# Design review: a minibinder for human Calmodulin-3

Target, Calmodulin-3: ADQLTEEQIAEFKEAFSLFDKDGDGTITTKELGTVMRSLGQNPTEAELQDMINEVDADGNGTIDFPEFLTMMARKMKDTDSEEEIREAFRVFDKDGNGYISAAELRHVMTNLGEKLTDEEVDEMIREADIDGDGQVNYEEFVQMMTAK

Starting binder: PSFISLILDKAEEILIKKYGEKYRYRIKFFVIIGKQLAKKLGSDNLMDALVIIYYIIRGVRKMIRRLQ

Computed backbone of the complex, before any changes:
């Protein structure tokens, strides 16, 4: 079915709440601007309004949670998200063997601009390494992100 | 850094605070995948950021459920 489960709604609400600072069920240009400035950016009011307009079906200058859910449900129907997410993992897996090594993870993280120490990367691999062989079997993570 | 990358960094910070420091590197791993997905799709807008954050949260919640 194309209806959202209660669990999916809770997950969307959690995502929405990252920007809904006062918890009133809306995201405004003020709240979005506050988030962007906390990240060292200085967007103009016009830029903030353009971002809101991507989601604001009513054109009232804010995003409310029901509008957000409607737009997300449509977007998810148009996308094969499982395969896209698997392909994102596969970029790390040069051999195509279903596993990601520490070296592969470091390489991709550098290209993404991540600044983790070697010890932090090793800890991340250790926590994600279900088999204890020093590599990450990523199919389980694909399923965690996409399974219904 | 791209718009989505910055937003995902903020989401990571908030999720670590919410779910606890013990999950820091697991959350970071999901966020890194989200950044790679954004790069693969050429995404740089708020709607795509929220979609990606949704998948990160789903993965984090499922992972925590398995560990409990």
């Amino acid at each position: 079915a194309d209806q959202l489960t209660e669990e999916q709604i809770a997950e969307f609400k959690e995502a929405f709440s990252l920007f809904d600072k006062d918890g009133d069920g809306t995201i405004t240009t003020k709240e979005l601007g506050t988030v962007m400035r906390s990240l060292g950016q200085n967007p103009t009011e016009a830029e903030l309004q353009d971002m809101i307009n991507e989601v604001d079906a009513d054109g009232n200058g804010t995003i409310d949670f029901p509008e957000f859910l409607t737009m997300m449900a449509r977007k998810m129907k148009d996308t094969d998200s499982e395969e896209e997410i698997r392909e994102a993992f596969r970029v790390f897996d040069k051999d195509g063997n279903g596993y990601i090594s520490a070296a592969e993870l470091r390489h991709v993280m550098t290209n993404l601009g991540e600044k983790l120490t070697d010890e932090e990367v090793d800890e991340m691999i250790r926590e994600a390494d279900i088999d204890g062989d020093g590599q990450v079997n990523y199919e389980e993570f694909v399923q965690m992100m996409t399974a219904k | 850094p791209s718009f989505i990358s910055l937003i995902l960094d903020k989401a990571e910070e908030i999720l670590i605070k919410k779910y606890g420091e013990k999950y820091r590197y697991r959350i970071k791993f999901f966020v890194i995948i989200g950044k790679q997905l954004a790069k693969k799709l050429g995404s740089d807008n708020l709607m795509d950021a929220l979609v990606i954050i949704y998948y990160i949260i789903r993965g984090v919640r499922k992972m925590i459920r398995r560990l409990q």

All structures and binding effects described here are computed predictions, and none has been measured in a laboratory.

## Nonpolar packing and the acidic surface beside helix 2

The first candidate carries L50I in binder helix 3, where Leu50 rests against target Phe19 and Phe68. It is predicted to slightly outperform the incumbent, here the starting binder. Ile50 touches the same two rings, so its partners do not explain the gain, though its different branching may fit them a little better. L50I is carried forward.

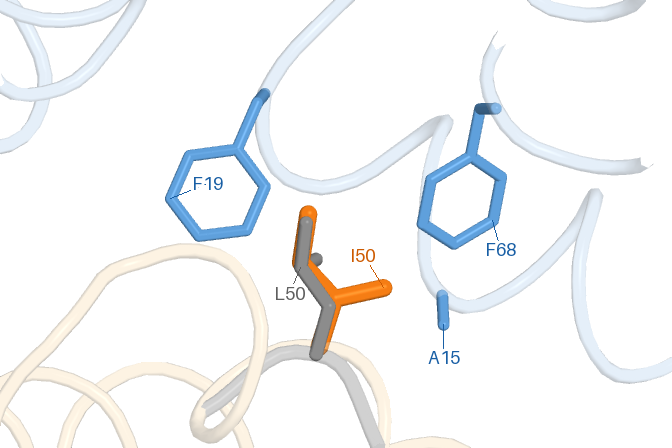
L50I beside target Ala15, Phe19 and Phe68, with the old side chain in gray, the new one in orange and target residues in blue. Here and below, any dashes link polar atoms that lie close in one sampled model; a bond that most other predictions lack is treated as absent in the text.

L37K replaces a helix 2 leucine that lies against target Glu84 and Ile85. In predicted standing, this candidate falls below the incumbent. Lys37 keeps both neighbors and adds a salt bridge to Glu84. That pairing may not repay the cost of drawing a charge out of water next to a nonpolar side chain. Leu37 stays.

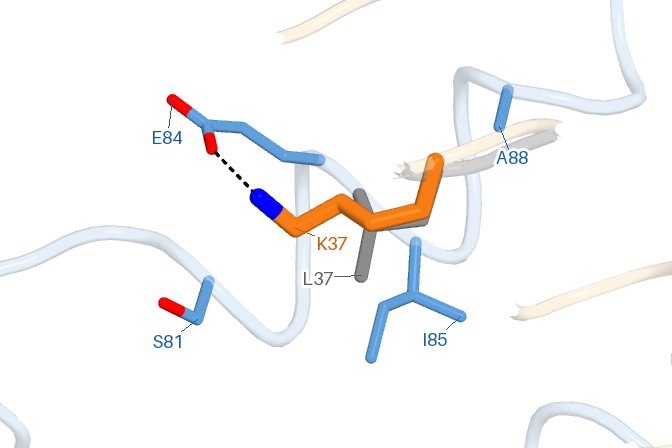
L37K among target Ser81, Glu84, Ile85 and Ala88.

One turn along, K40I removes a lysine that forms salt bridges with target Glu84 and Glu87 and touches Ala88. The prediction suggests essentially unchanged binding. Ile40 gives up both bridges, stays against Glu87 and Ala88, and reaches target Val91, so added nonpolar contact may offset the lost charge pairs. The edit is not kept.

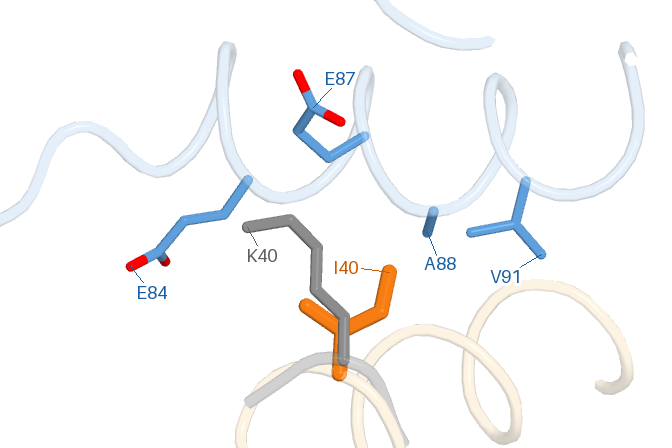
K40I with target Glu84, Glu87, Ala88 and Val91.

## The start of helix 2 and the edge of helix 1

K28R alters a helix 2 lysine that pairs with target Glu114 and leans on Leu116 and Met124. With this edit, the incumbent is expected to be roughly matched. Arg28 holds the salt bridge and Leu116 but loses Met124. Either positive side chain seems adequate here, and Lys28 remains.

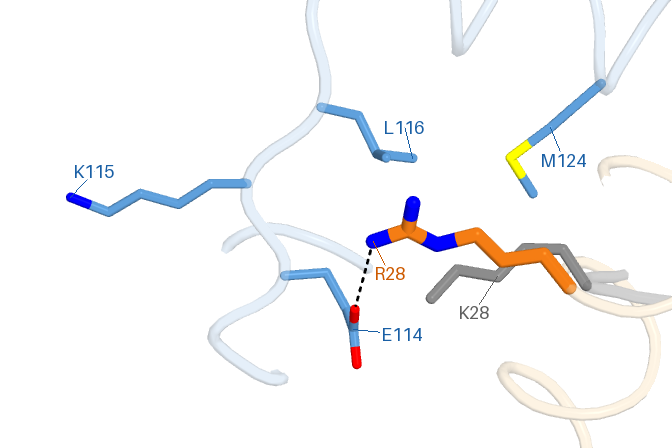
K28R near target Glu114, Lys115, Leu116 and Met124.

R26Y replaces a helix 2 arginine that lies against target Glu127, pairing with its charge and hydrogen bonding to its backbone. The computed verdict on binding is steady. Tyr26 preserves the packing and the hydrogen bond without the salt bridge, which suggests that the charge pair adds little. The incumbent stands.

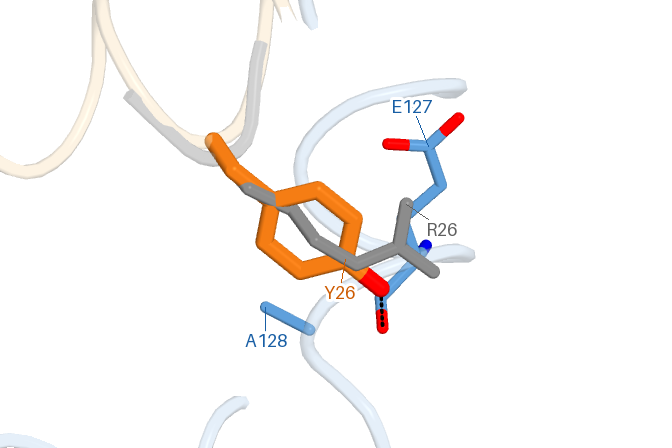
R26Y beside target Glu127 and Ala128.

In helix 1, L6K changes a leucine that touches target Leu39 and Gln41. The edit is about neutral for predicted affinity. Lys6 retains only Leu39, perhaps because its carbon chain can stand in for leucine while its charged tip stays in water. Leu6 is retained.

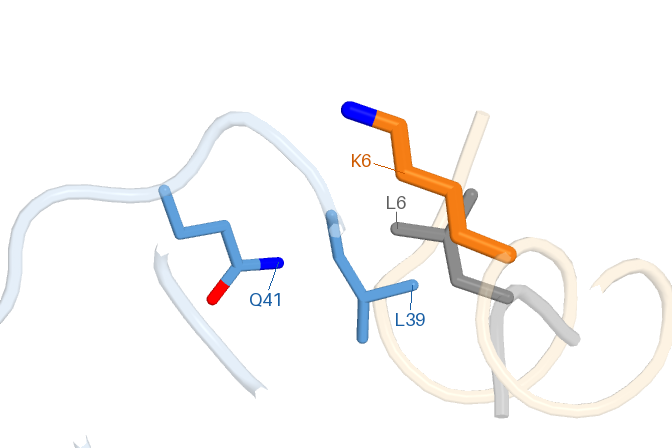
L6K next to target Leu39 and Gln41.

Y25F removes the hydroxyl from a helix 2 tyrosine lying along target Glu123, Met124 and Glu127. The candidate is predicted to bind about as well as the incumbent. Phe25 keeps these partners and also meets target Glu120, so the ring probably does the useful work. The edit is not carried forward.

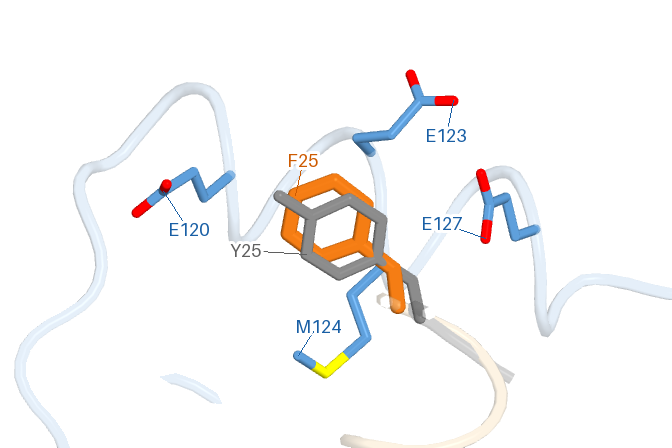
Y25F with target Glu120, Glu123, Met124 and Glu127.

## Polar contacts with the target's glutamates

R58I replaces a helix 3 arginine that forms a salt bridge with target Glu11, touches Met145 and hydrogen bonds to the backbone of Ala147. Its predicted standing is below the incumbent's. Ile58 contacts target Glu11, Met145 and Thr146 but makes neither polar link. Arginine's reach and hydrogen bond donors likely suit this spot, where the two ends of the target chain come together. Arg58 stays.

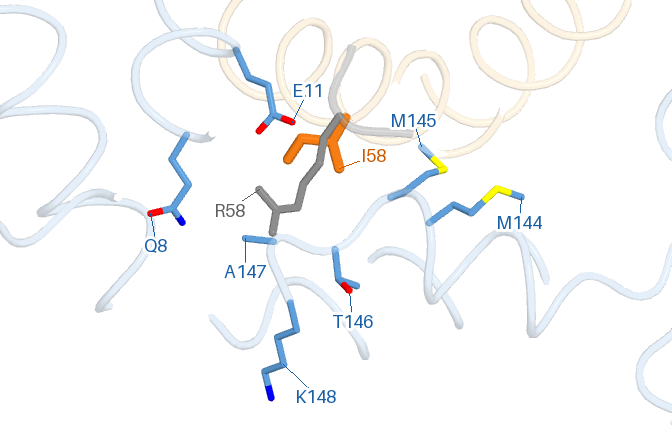
R58I with target Gln8, Glu11 and the stretch from Met144 to Lys148.

R26L puts a purely nonpolar side chain in place of the helix 2 arginine that packs, pairs and hydrogen bonds with target Glu127. Modelling suggests little change in binding. Leu26 is left with only a hydrogen bond from its own backbone to Glu127. Taken with the tyrosine result, this implies that the side chain matters little here. Arg26 remains.

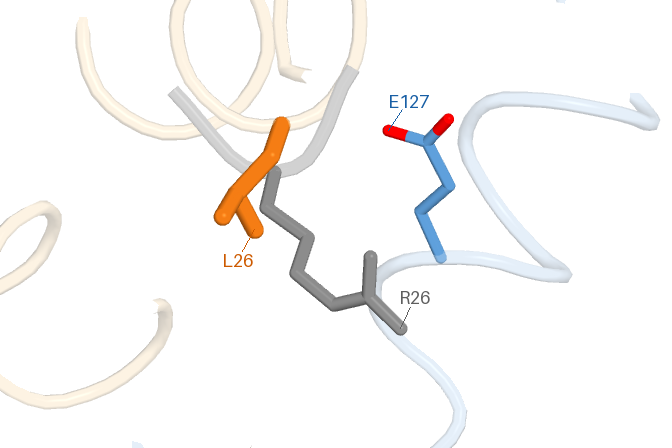
R26L beside target Glu127.

Near the end of helix 3, R65W removes an arginine whose only contact is a salt bridge to target Glu7. If the edit is made, the candidate is expected to come out level with the incumbent. Trp65 finds no stable partner on the target, so the bridge appears dispensable, as exposed charge pairs often are. The edit is set aside.

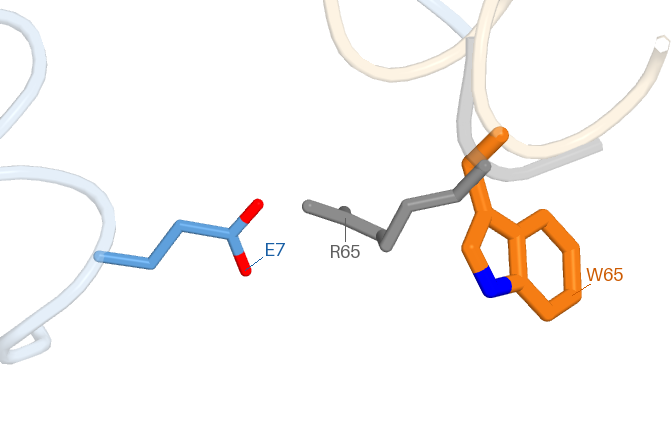
R65W near target Glu7.

N45S shortens an asparagine in the loop before helix 3 that only grazes target Glu54. The predicted verdict is no real change in binding. Ser45 makes no lasting target contact, and there was probably little to lose. Asn45 is retained.

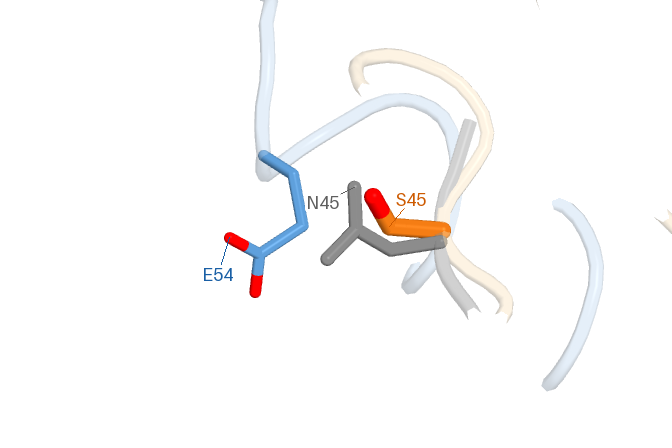
N45S near target Glu54.

## Helix 3 beside target Ser81 and Met145

Y55T shrinks a helix 3 tyrosine that hydrogen bonds to target Ser81 and rests against Met145 and Thr146. The edit reduces predicted affinity. Thr55 touches target Ile85 and Met145 but loses Ser81 and Thr146. Either the missing bulk or the missing hydrogen bond could be responsible, and this candidate alone cannot separate them. Tyr55 stays.

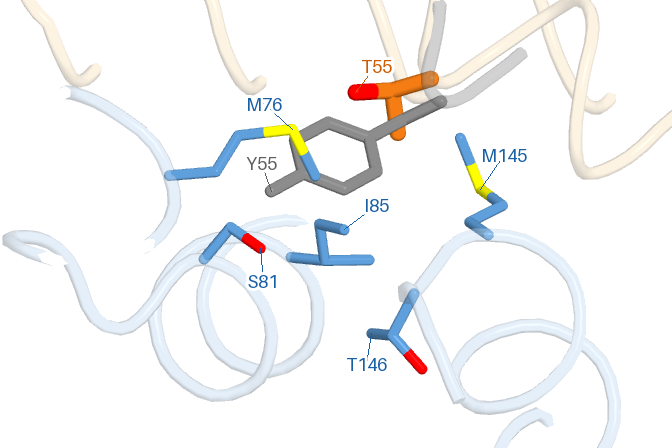
Y55T among target Met76, Ser81, Ile85, Met145 and Thr146.

Y55L exchanges the same tyrosine, with its links to target Ser81, Met145 and Thr146, for leucine. This candidate roughly matches the incumbent in modelled binding. Leu55 touches only Met145, so the lost hydrogen bond is unlikely to explain the threonine result by itself. Leucine's greater nonpolar bulk, or its stronger preference for helices, may make the difference. The incumbent keeps tyrosine.

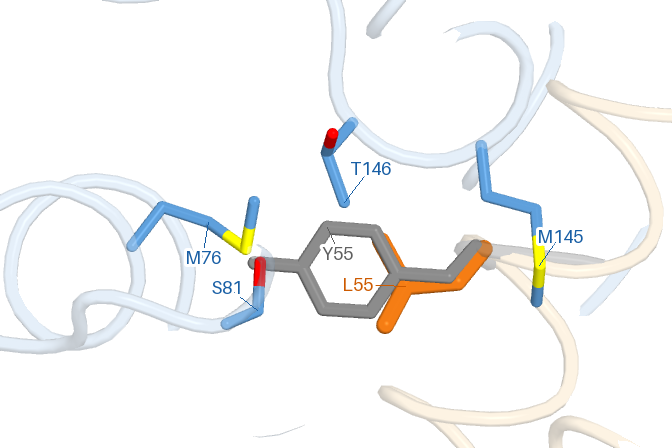
Y55L with target Met76, Ser81, Met145 and Thr146.

## Helix 1 beside target Leu18

I14Y changes a helix 1 isoleucine whose sole partner is target Leu18. In the predicted ranking, it stands above the incumbent. Tyr14 keeps Leu18, lies against target Glu14 and hydrogen bonds to it, while binder Tyr19 loses its own bond to that glutamate. A nonpolar body with a polar tip seems to suit this mixed surface. I14Y joins L50I in the new incumbent.

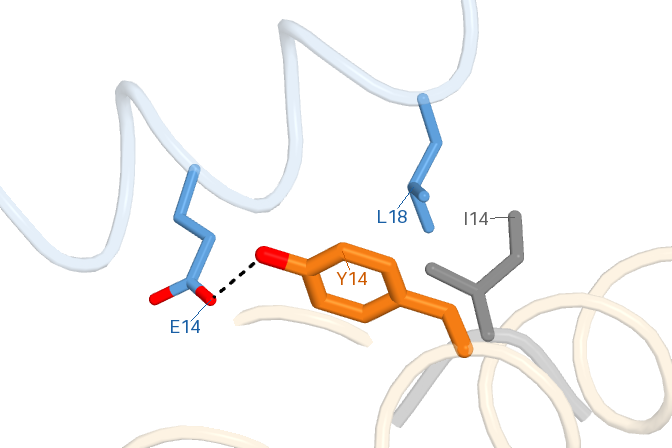
I14Y beside target Glu14 and Leu18.

Y14E swaps that tyrosine, with its hold on target Glu14 and Leu18, for an acid. The calculation suggests about the same binding. The binder's new glutamate still touches Leu18 and forms a salt bridge with target Lys21, and binder Tyr19 regains its hydrogen bond. The position may therefore reward contact with Leu18 plus a polar link to either neighbor. Tyr14 remains.

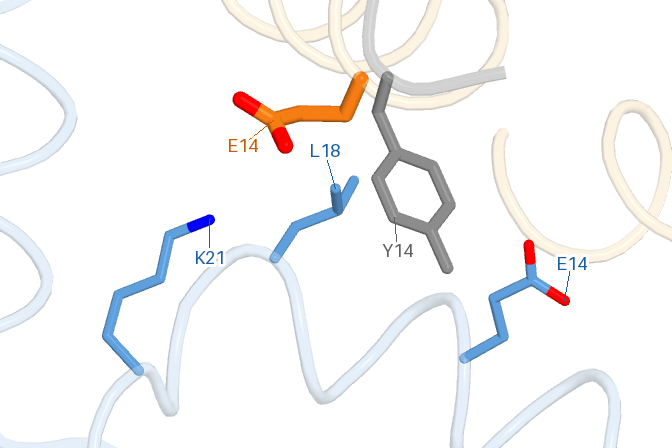
Y14E in the binder, with target Glu14, Leu18 and Lys21.

## The binding faces of helices 2 and 3

K40L revisits the helix 2 lysine, which in this incumbent touches target Glu87 and Ala88 without salt bridges. With leucine in place, the incumbent is expected to be about equalled. Leu40 keeps both contacts and adds target Val91, as isoleucine does. The site appears to accept charged and nonpolar side chains alike, and Lys40 stays.

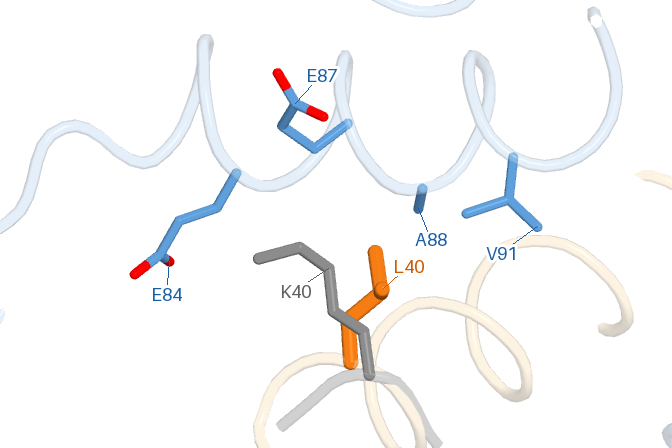
K40L among target Glu84, Glu87, Ala88 and Val91.

In helix 3, Y54H replaces a tyrosine that hydrogen bonds to target Gln8 and sits against Glu11, Phe12 and Met76. The modelled verdict is that binding holds steady. His54 retains Glu11 and Phe12 but loses Gln8 and Met76, which suggests that a smaller ring covers the more useful part of the site. The edit is not kept.

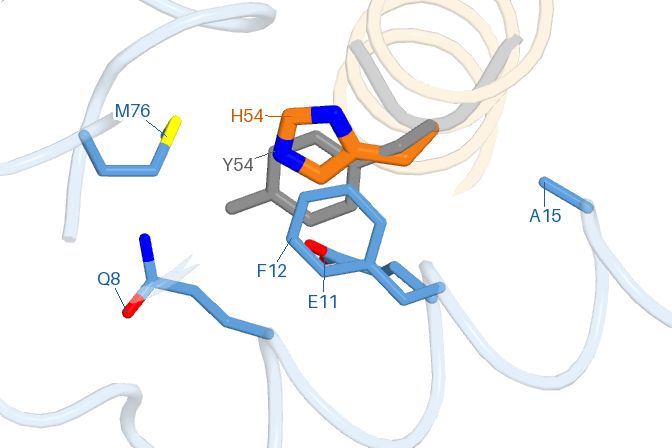
Y54H with target Gln8, Glu11, Phe12, Ala15 and Met76.

I56V trims a helix 3 isoleucine that only brushes target Met145. The edit slightly enhances predicted affinity. Val56 is just as marginal a neighbor of Met145, so its own contacts do not explain the gain. Elsewhere, binder Phe3 reaches target Leu39 and binder Arg61 pairs with target Glu14, possibly through a small shift of the helices. I56V is carried forward.

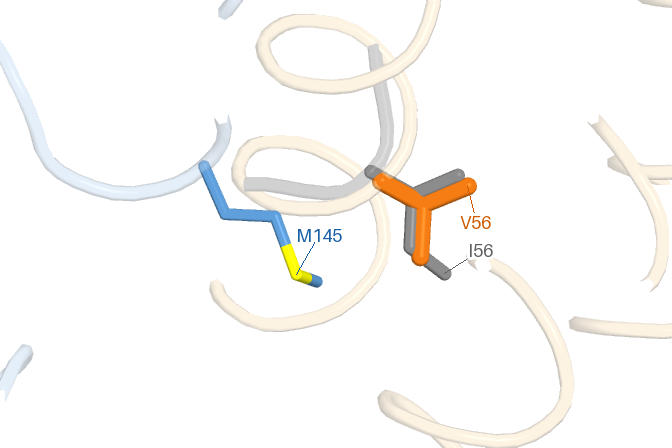
I56V near target Met145.

Q36L replaces a helix 2 glutamine that hydrogen bonds to the backbone of target Ala88 and nestles against Ala88, Phe89 and Phe92. The candidate is predicted to bind on a par with the incumbent. Leu36 keeps Phe92 and trades the rest for target Val108 and Leu112, so new nonpolar contacts may balance those lost. Gln36 stays.

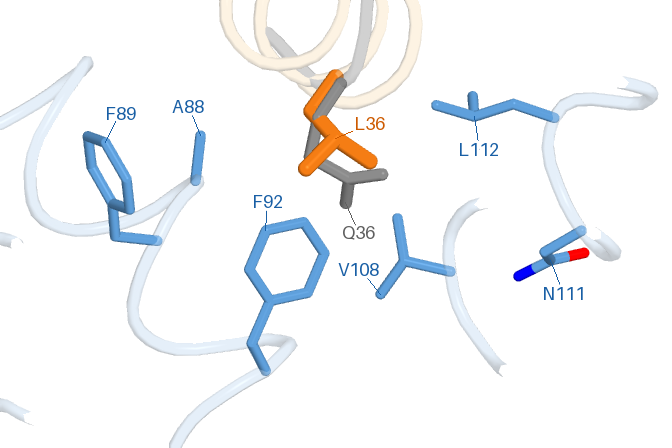
Q36L among target Ala88, Phe89, Phe92, Val108, Asn111 and Leu112.

## The whole interface

The best design combines L50I, I14Y and I56V. It ranks far above the starting binder in predicted binding, although confidence in its modelled interface is only moderate.

Best design: PSFISLILDKAEEYLIKKYGEKYRYRIKFFVIIGKQLAKKLGSDNLMDAIVIIYYVIRGVRKMIRRLQ

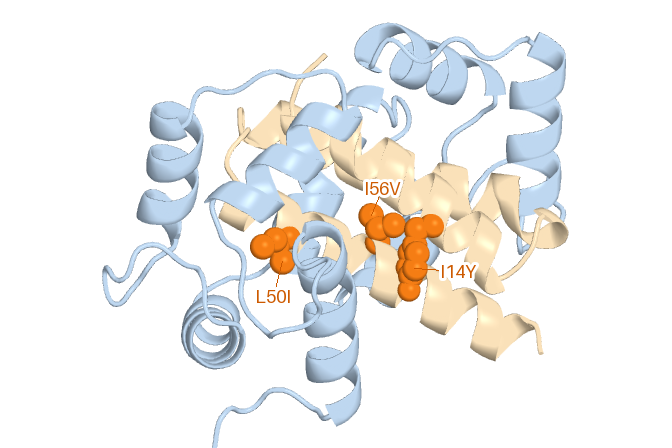
The whole complex, with the target in pale blue, the binder in pale orange and the side chains from L50I, I14Y and I56V as orange spheres.

The predictions favor a binder that covers two nonpolar regions of the target. Binder Phe3, Ile7, Leu46, Met47, Ile50 and Ile53 face the region around target Phe19, Phe68 and Met72. Binder Phe29, Phe30, Ile32 and Ile33 face the one around target Met109, Met124, Phe141 and Met145. Of these positions, only 50 is varied, with isoleucine slightly ahead of leucine, so the importance of the others is inferred from structure alone.

Around that core, the predictions favor leucine over lysine at binder position 37, tyrosine or leucine at 55, and arginine over isoleucine at 58. At 14 they prefer a side chain that touches target Leu18 and also makes a polar link, as tyrosine and glutamate do. Valine has a small edge at 56. Binder positions 6, 25, 26, 28, 36, 40, 45, 54 and 65 tolerate the replacements tried, one at a time, without clear gain.

The changes the predictions disfavor are a positive charge at 37, a small polar residue such as threonine at 55, and a short nonpolar residue at 58. Although the target is rich in glutamates, a modelled salt bridge alone is a poor guide: those at binder positions 26, 40 and 65 can be lost with little effect, while the one gained at 37 comes with weaker predicted binding.